# Working Through a Binder for a YolD-like Family Protein

The target is a YolD-like family protein from Flavobacteriales; the sequence shown may be one domain of it. The binder is a small helical protein of 85 residues.

Target sequence: MQEVVKTKPQIIEKELIPQLKFPKELSHVQQEGLMEKLIEATKLGNIDHVKVAIVFEDSEGVKQVETTIWAAGLNYICLKGGMWLPIANIIKIETL

Starting binder: SESEREREELEFFESEREKLYRLPDELASADEKNLEGIKRKLKRILKRLKEFGGTSSEFKDLKKRVKDIIRFVEIEMEVFEEERQ

Here is the predicted structure of the unmutated complex.
């Protein structure tokens, strides 16, 4: 059974993402309707430059970046600046 | 005149940005063939942006965004290639 996020995520700069390692399986409960929320956040980011908080799990634990989403595919999202995150490791997003 | 150039740049910028309006929906369900088509579309947009040569910060940001999305599409296409192996 996946865990609910119960601690504050470590906020990091999105430029550190390429250095991170991602486990194959998420150990936390993924937000309901995450893909739909990612698509909407992408539209808001492209039109209005809206930033979101993206909470995700890497090999060290739960982290957060705060940025604009430029694109969302089936497997990854693309962040402003060209970094990408695997959707399978995203726990939730929140509008800032 | 400079105000005419600024108007032309804005009109061109908005026209190219509108071509990206549906991209989030297209990418969300794209298979490998769709991704190839999306990449070709983005490359044509990038070529037009480069040929126009706009100078505003918004124009430069759009060009960077298109470049980054092209690279992102290539990453998504690699997932399909890896799944075939």

All structures and outcomes here are computed, read from predicted complexes and judged at the interface; nothing is measured, and real binding remains unknown.

In its model, the starting binder lays helix 3 along the target's Trp70 to Trp84 region. Binder Phe72 sits at the centre, touching target residues from Ala71 to Cys78. Binder Glu76 hydrogen-bonds to Asn75 and to the backbone of Asn75 and Tyr76, while Arg65 holds Asn46. Helix 1 and the loop after it reach target helix residues: Tyr21 meets Ile47, Pro24 meets Thr42 and Lys43, Asp25 forms a salt bridge with Lys43, and Ala28 meets Ile39.

This design is the first reference. Each step asks about one or two substitutions in the binder.

## 1. p.Leu27Ala with p.Lys64Glu

Give me a call on p.Leu27Ala plus p.Lys64Glu: keep, cut, or indifferent?

Prediction: Cut; binding worsens by a wide margin, and the reference stands.

Leu27, on helix 1, lightly touches target Ala71 to Leu74; alanine keeps only part of that. Lys64, on helix 3, grazes Trp70 and Gly81, and glutamate loses both. Asp68 gains contacts with Gly81, yet this does not rescue the pair. Lost leucine bulk and a reversed charge may both contribute, but the step cannot separate them.

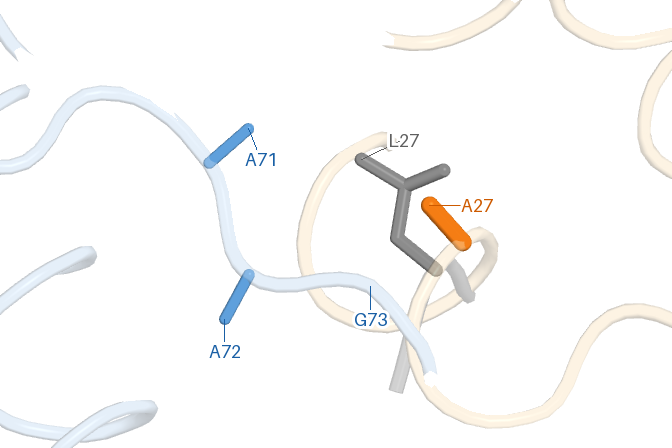
Close-up of p.Leu27Ala with target Ala71, Ala72 and Gly73 drawn; the old side chain is gray, the new one orange and the target's residues blue. The close-ups each come from a single predicted structure, whose polar contacts are dashed; the text goes by what most predictions agree on, which may be fewer bonds.

## 2. p.Glu76Arg

I only have budget for variants that improve binding. Does p.Glu76Arg qualify?

Prediction: It doesn't; binding goes down, so Glu76 stays.

Glu76, on helix 3, contacts target Gly73 and Asn75 and hydrogen-bonds to Asn75 and the backbone of Asn75 and Tyr76. Arginine abandons that whole set for Asn46, and the binder adopts a different pose. The likely reason is the swap of an acidic side chain for a longer, positively charged one, which does not replace glutamate's hydrogen bonds.

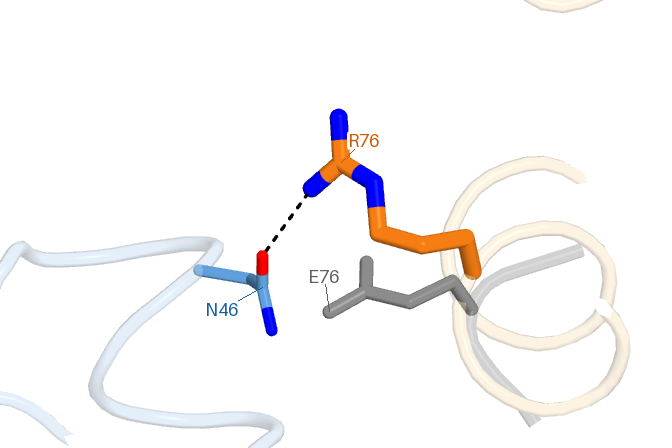
Close-up of p.Glu76Arg with target Asn46 drawn, the old binder laid onto the new pose.

## 3. p.Asp68Gly with p.Phe80Val

Could p.Asp68Gly together with p.Phe80Val give the binder a tighter hold on the target?

Prediction: No, the hold stays about the same, and neither substitution is carried forward.

Asp68, on helix 3, sits against target Trp70 and Gly82; glycine, with no side chain to offer, only grazes Trp70 and Cys78. Further along the helix, Phe80 lightly touches Leu74, and the smaller valine does not. Phe72 gains Trp84, while Glu76 loses some of its hold on Asn75. These gains and losses may roughly cancel.

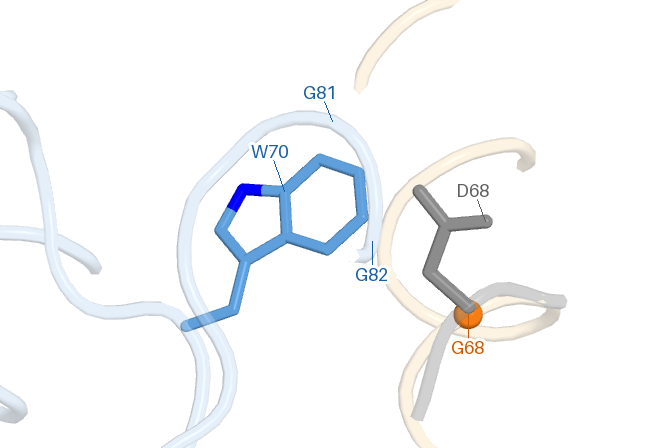
Close-up of p.Asp68Gly with target Trp70, Gly81 and Gly82 drawn.

## 4. p.Leu27His with p.Ala30Asp

Can the variant with p.Leu27His and p.Ala30Asp out-bind the reference?

Prediction: No, it falls short; the reference is unchanged.

Leu27 and the loop residue Ala30 both make light contact with the target's Gly73 and Leu74 region, and neither replacement keeps it. The pose shifts, costing Pro24 its contacts with Thr42 and Lys43 and Asp25 its salt bridge. Putting polar histidine and charged aspartate where small nonpolar contacts stood is a plausible cause, shared between the two.

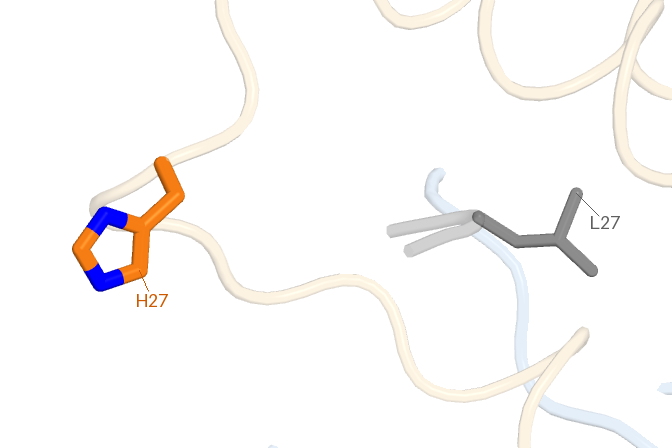
Close-up of p.Leu27His, the old binder laid onto the new pose; no target residue is close enough to be drawn.

## 5. p.Arg17Ile

Is it true that p.Arg17Ile would leave binding to the target unaffected?

Prediction: No, binding would drop, and Arg17 is retained.

Arg17, on helix 1, only grazes target Ile47, and isoleucine has no lasting contact. The larger changes are nearby: Pro24 moves from Thr42 and Lys43 to Ile39, and the Asp25 salt bridge with Lys43 disappears. With so little direct contact to lose, the cost is probably indirect, though the contacts do not settle it.

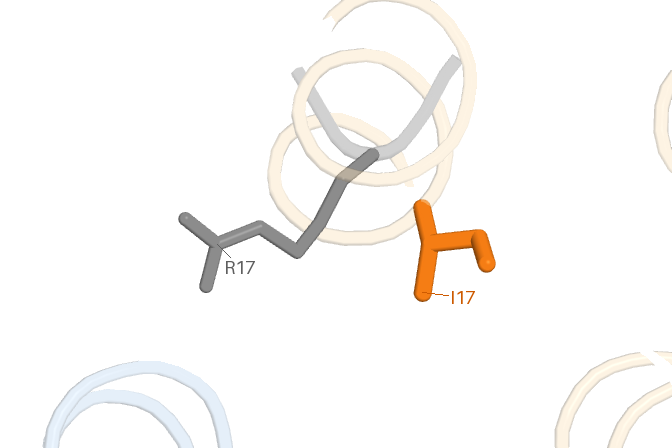
Close-up of p.Arg17Ile, the old binder laid onto the new pose; no target residue is close enough to be drawn.

## 6. p.Lys64Glu with p.Arg65Glu

Up, down, or flat: binding after p.Lys64Glu and p.Arg65Glu together?

Prediction: Down, and far down; both basic residues stay.

These neighbours sit on helix 3. Arg65 hydrogen-bonds to target Asn46, side chain and backbone, and rests against Trp70. Glutamate keeps only the Trp70 contact. At position 64, the light touch on Gly81 goes. The double charge reversal and the lost grip on Asn46 are the likely problem, but the pair does not show which substitution costs more.

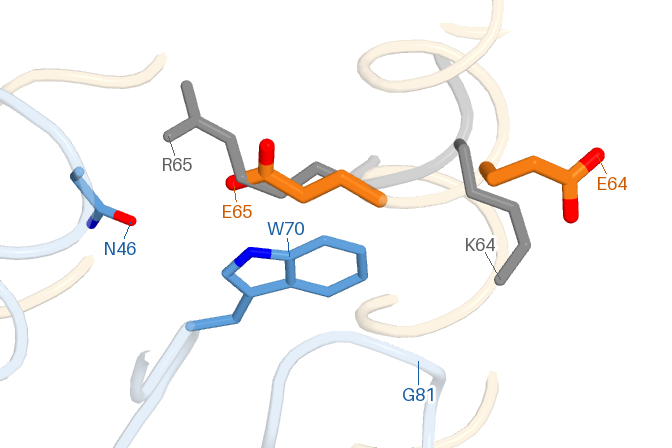
Close-up of p.Arg65Glu and p.Lys64Glu with target Asn46, Trp70 and Gly81 drawn.

## 7. p.Pro24Gln with p.Glu76Gly

Give me a call on p.Pro24Gln plus p.Glu76Gly: keep, cut, or indifferent?

Prediction: Cut; binding worsens sharply, and the reference remains.

Pro24, on helix 1, touches target Thr42 and Lys43; Glu76 holds Gly73, Asn75 and the Tyr76 backbone from helix 3. The model settles on no trustworthy pose for the variant, so its new contacts cannot be read. Glycine has no side chain to make glutamate's hydrogen bonds, a likely part of the loss; glutamine's share is unknown.

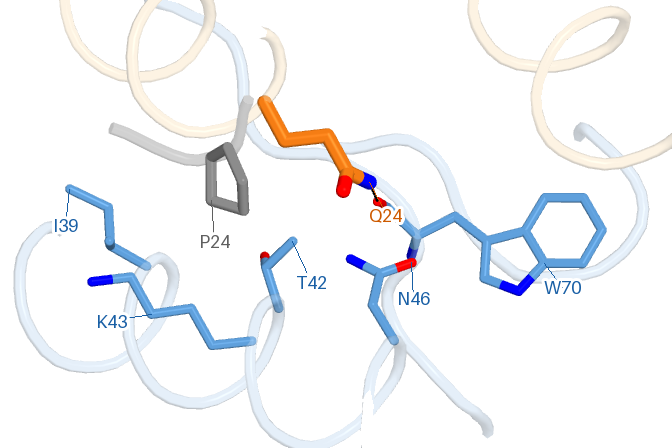
Close-up of p.Pro24Gln with target Ile39, Thr42, Lys43, Asn46 and Trp70 drawn.

## 8. p.Asp68Tyr with p.Phe72Trp

I only have budget for variants that improve binding. Do p.Asp68Tyr and p.Phe72Trp, made together, qualify?

Prediction: They don't; binding goes down, and both are set aside.

Both positions are on helix 3. Tyr68 keeps aspartate's contacts with target Trp70 and Gly82. Trp72 keeps most of phenylalanine's, losing Ile77 and gaining Trp84. The contact lists therefore do not explain the drop. Crowding from two larger aromatic side chains is possible, but only a guess.

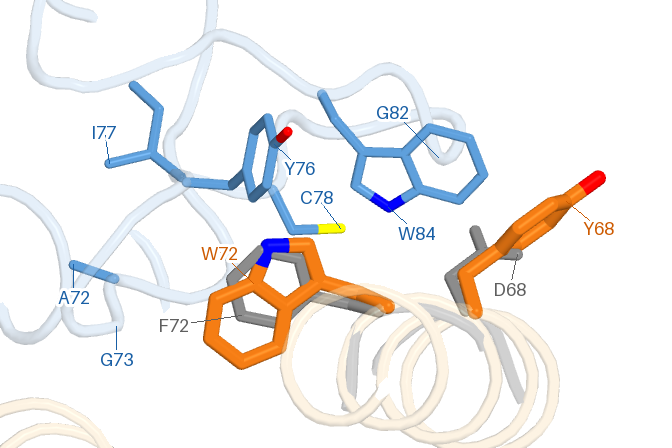
Close-up of p.Phe72Trp and p.Asp68Tyr with target Ala72, Gly73, Tyr76, Ile77, Cys78, Gly82 and Trp84 drawn.

## 9. p.Ile69Ala with p.Ile75Leu

Could p.Ile69Ala with p.Ile75Leu give the binder a tighter hold on the target?

Prediction: No, a looser hold; the reference keeps both isoleucines.

Ile69, on helix 3, sits against target Ala71, and alanine loses that contact. Leu75, on the same helix, still meets Tyr76 and Trp84, as isoleucine did. Pro24 also lets go of Lys43. The smaller residue at 69 is the more visible loss, although the two substitutions were not tested apart here.

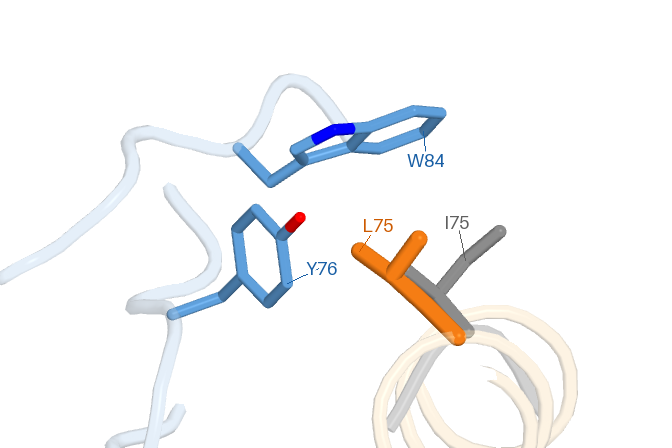
Close-up of p.Ile75Leu with target Tyr76 and Trp84 drawn.

## 10. p.Arg65His with p.Phe80Leu

Can the variant with p.Arg65His and p.Phe80Leu out-bind the reference?

Prediction: No, it falls short, and nothing is carried forward.

His65 keeps a hydrogen bond to the target's Asn46 side chain and its contact with Trp70, but loses the bond to the Asn46 backbone. Arg17 picks up a bond to that backbone instead. Leu80 drops phenylalanine's light touch on Leu74. A partial loss at both ends of helix 3's contact surface may explain the result.

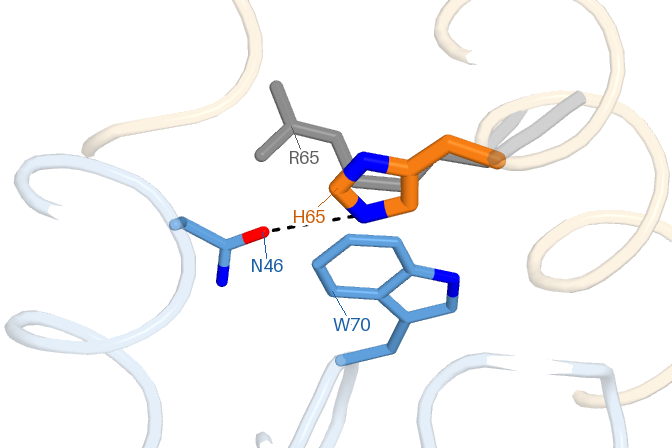
Close-up of p.Arg65His with target Asn46 and Trp70 drawn.

## 11. p.Ala28Leu with p.Asp68Ser

Is it true that p.Ala28Leu and p.Asp68Ser would leave binding to the target unaffected?

Prediction: No, binding would drop heavily; the reference holds.

Ala28, in the loop after helix 1, rests on target Ile39. Leucine keeps that and adds Met35. On helix 3, Ser68 keeps Trp70 but loses Gly82. The extra Met35 contact clearly does not pay for itself. Leucine's bulk may strain a tight spot, though the contacts do not prove it.

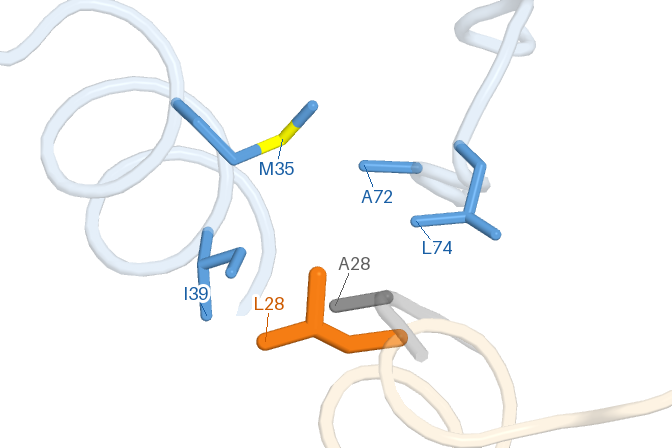
Close-up of p.Ala28Leu with target Met35, Ile39, Ala72 and Leu74 drawn.

## 12. p.Leu27Arg with p.Glu76Tyr

Up, down, or flat: binding after p.Leu27Arg and p.Glu76Tyr?

Prediction: Down, by a large margin; the reference is unchanged.

Leu27 lightly touches Ala71 to Leu74 on the target, and Glu76 hydrogen-bonds around Asn75. The variant's pose is too uncertain to say what replaces either. Likely costs are a charge placed among nonpolar contacts and the loss of glutamate's acidic group, but the pair leaves their shares open.

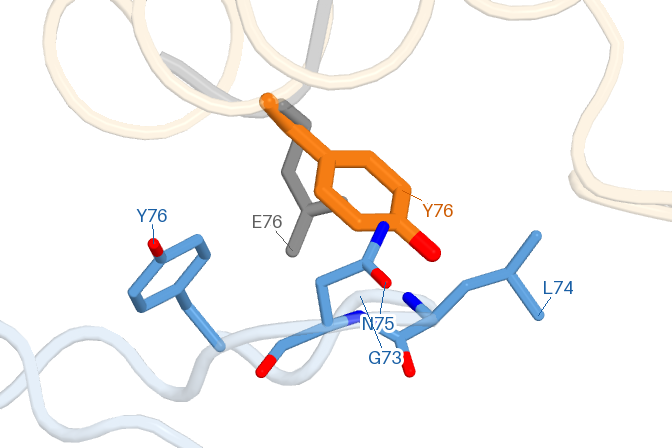
Close-up of p.Glu76Tyr with target Gly73, Leu74, Asn75 and Tyr76 drawn, the variant laid onto the earlier design's pose.

## 13. p.Ala28Leu with p.Val79Glu

Give me a call on p.Ala28Leu plus p.Val79Glu: keep, cut, or indifferent?

Prediction: Cut; binding worsens greatly, and both original residues stay.

Leu28 again meets target Met35 as well as Ile39. Val79, near the end of helix 3, sits against Asn75; glutamate turns to Tyr76 instead, with a hydrogen bond. Pro24 loses Lys43. New contacts thus accompany a poorer prediction. Adding bulk at 28 and charge at 79 may disturb the fit, with the blame undivided.

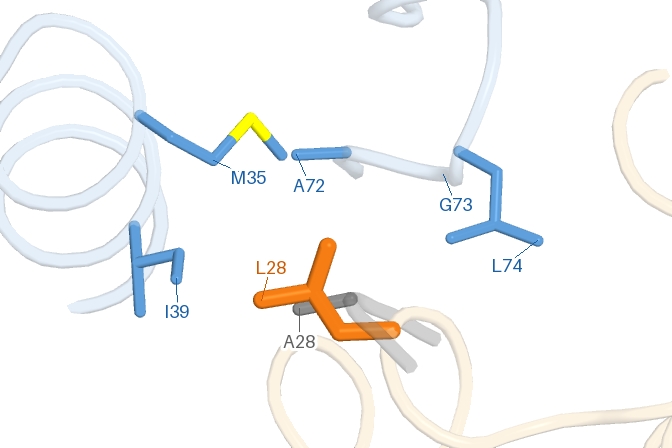
Close-up of p.Ala28Leu with target Met35, Ile39, Ala72, Gly73 and Leu74 drawn.

## 14. p.Glu76Tyr

I only have budget for variants that improve binding. Does p.Glu76Tyr qualify?

Prediction: It doesn't; binding goes far down, and Glu76 stays.

Here the tyrosine stands alone, so the loss belongs to it. Glutamate's hydrogen bonds to target Asn75 and the Tyr76 backbone are what the reference has at stake. No reliable pose emerges to show what tyrosine does instead. The likely reason is that a bulky aromatic ring cannot stand in for a compact acidic group.

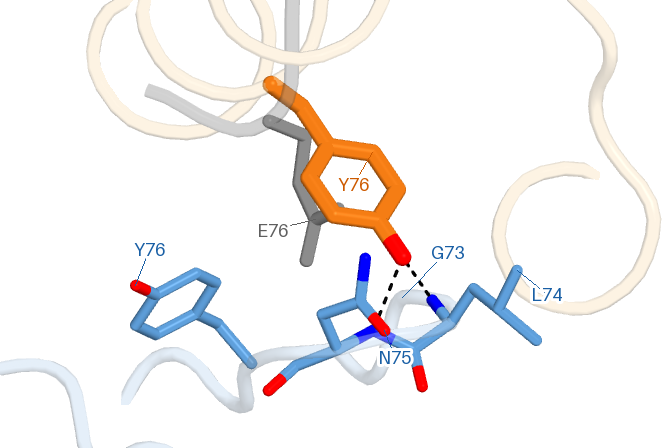
Close-up of p.Glu76Tyr with target Gly73, Leu74, Asn75 and Tyr76 drawn.

## 15. p.Asp68Ala with p.Ile75Leu

Could p.Asp68Ala with p.Ile75Leu give the binder a tighter hold on the target?

Prediction: Yes, a tighter hold; both substitutions enter the reference.

Ala68 keeps the contact with target Trp70 and gives up Gly82. Leu75 meets Tyr76 and Trp84, just as isoleucine did. The contacts gain nothing, so they do not explain the improvement. A small nonpolar side chain may suit Trp70 better than a charged one, but leucine could also be helping.

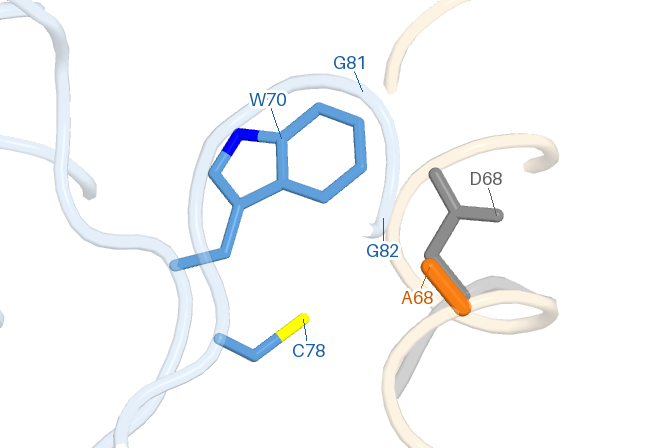
Close-up of p.Asp68Ala with target Trp70, Cys78, Gly81 and Gly82 drawn.

## 16. p.Pro24Val

Can the p.Pro24Val variant out-bind the reference, which now carries Ala68 and Leu75?

Prediction: Yes, it can; Val24 joins the reference.

Val24 leaves target Thr42 and Lys43 and rests on Ala71. Around it, Tyr21 gains a hydrogen bond to the Asn46 backbone, and Ala28 pairs backbone to backbone with Ala72. The Asp25 salt bridge with Lys43 is lost, so the improvement does not depend on it. Nonpolar valine against nonpolar alanine is a reasonable part of the explanation.

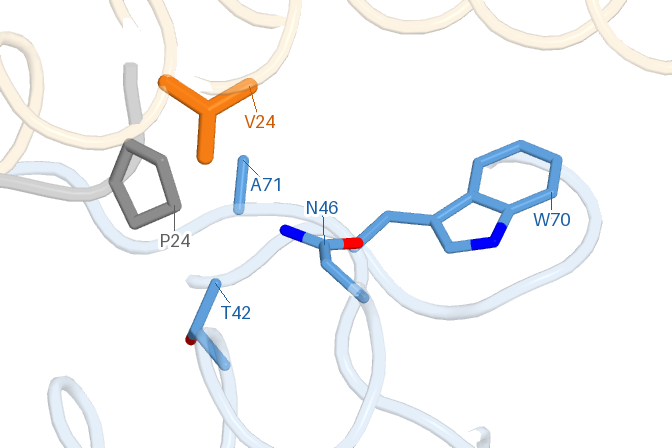
Close-up of p.Pro24Val with target Thr42, Asn46, Trp70 and Ala71 drawn, the old binder laid onto the new pose.

## 17. p.Ala28Pro with p.Arg65Gln

Is it true that p.Ala28Pro and p.Arg65Gln would leave binding to the target unaffected?

Prediction: No, binding would rise; both are carried forward.

Pro28 keeps target Ile39 but loses the backbone bond with Ala72. Gln65 keeps arginine's hydrogen bond to Asn46 and its contact with Trp70. Ile69 now meets Ala71, and Phe80 meets Leu74. Glutamine's polar, uncharged side chain evidently suffices for Asn46 in this model; which substitution brings the gain is unresolved.

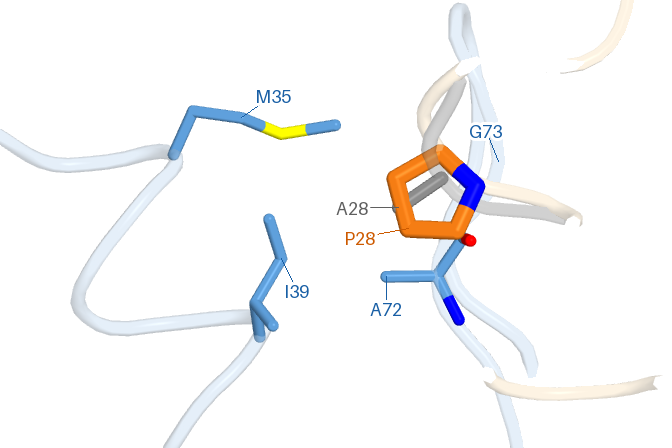
Close-up of p.Ala28Pro with target Met35, Ile39, Ala72 and Gly73 drawn.

## 18. p.Leu27Tyr with p.Gln65Arg

Up, down, or flat: binding after p.Leu27Tyr and p.Gln65Arg?

Prediction: Down, by a wide margin; Leu27 and Gln65 stay.

Tyr27 presses on target Gly73 where leucine made only light contacts. Arg65 matches glutamine's contacts. Nearby, Ile69 loses Ala71, Phe72 loses Ala72, and Glu76 trades its bond with the Asn75 side chain for one to the Leu74 backbone. The larger tyrosine may push these neighbours aside, but the pair leaves that unproven.

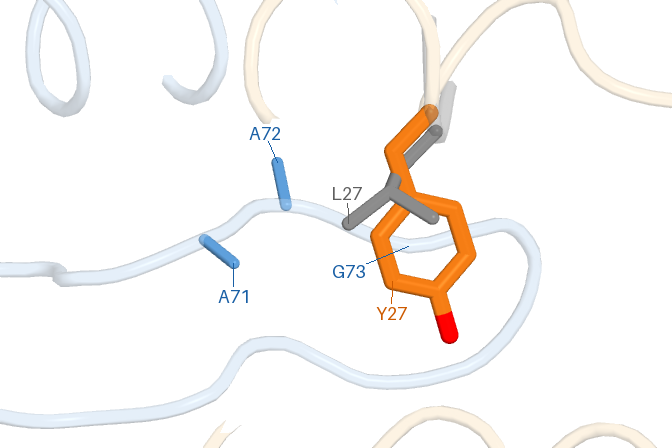
Close-up of p.Leu27Tyr with target Ala71, Ala72 and Gly73 drawn.

## The design that stands

The overall best is the reference from step 17, carrying p.Pro24Val, p.Ala28Pro, p.Arg65Gln, p.Asp68Ala and p.Ile75Leu. It is predicted to bind far better than the starting design, with a confidently modelled interface.

Final binder: SESEREREELEFFESEREKLYRLVDELPSADEKNLEGIKRKLKRILKRLKEFGGTSSEFKDLKKQVKAIIRFVELEMEVFEEERQ

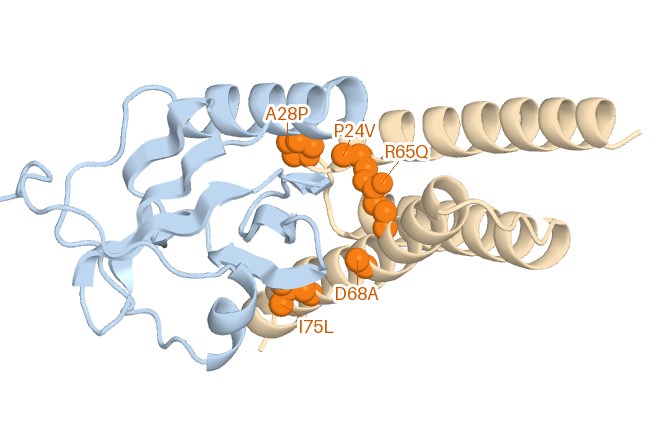
The whole final complex, target pale blue and binder pale orange, with the side chains that differ from the start as orange spheres.

## What this target wants from a binder

The predictions favor a helix 3 that lays nonpolar side chains along the target's Ala71 to Trp84 stretch. Phe72 is the centre of it, with Ile69, Leu75, Val79 and Phe80 around it. Keep these nonpolar; the trials that shrank 69 or charged 79 fared worse, though always with a second substitution.

Position 76 has the clearest lesson: keep glutamate, for its hydrogen bonds around Asn75 and Tyr76. Arginine and tyrosine each lose on their own.

Position 65 favors a side chain that can hydrogen-bond to Asn46 while touching Trp70. Glutamine and arginine both appear in successful references; glutamate looks poor. At 68, beside Trp70, alanine looks best, with tyrosine and serine doing worse in pairs.

On helix 1, valine at 24 is a gain by itself, and Arg17 is worth keeping. Leucine at 27 looks best left alone, since every pair that replaced it lost. At 28, compact proline is favored over bulky leucine, again from pairs only.

Above all, avoid counting contacts as success: several substitutions gained some and were still predicted to bind worse.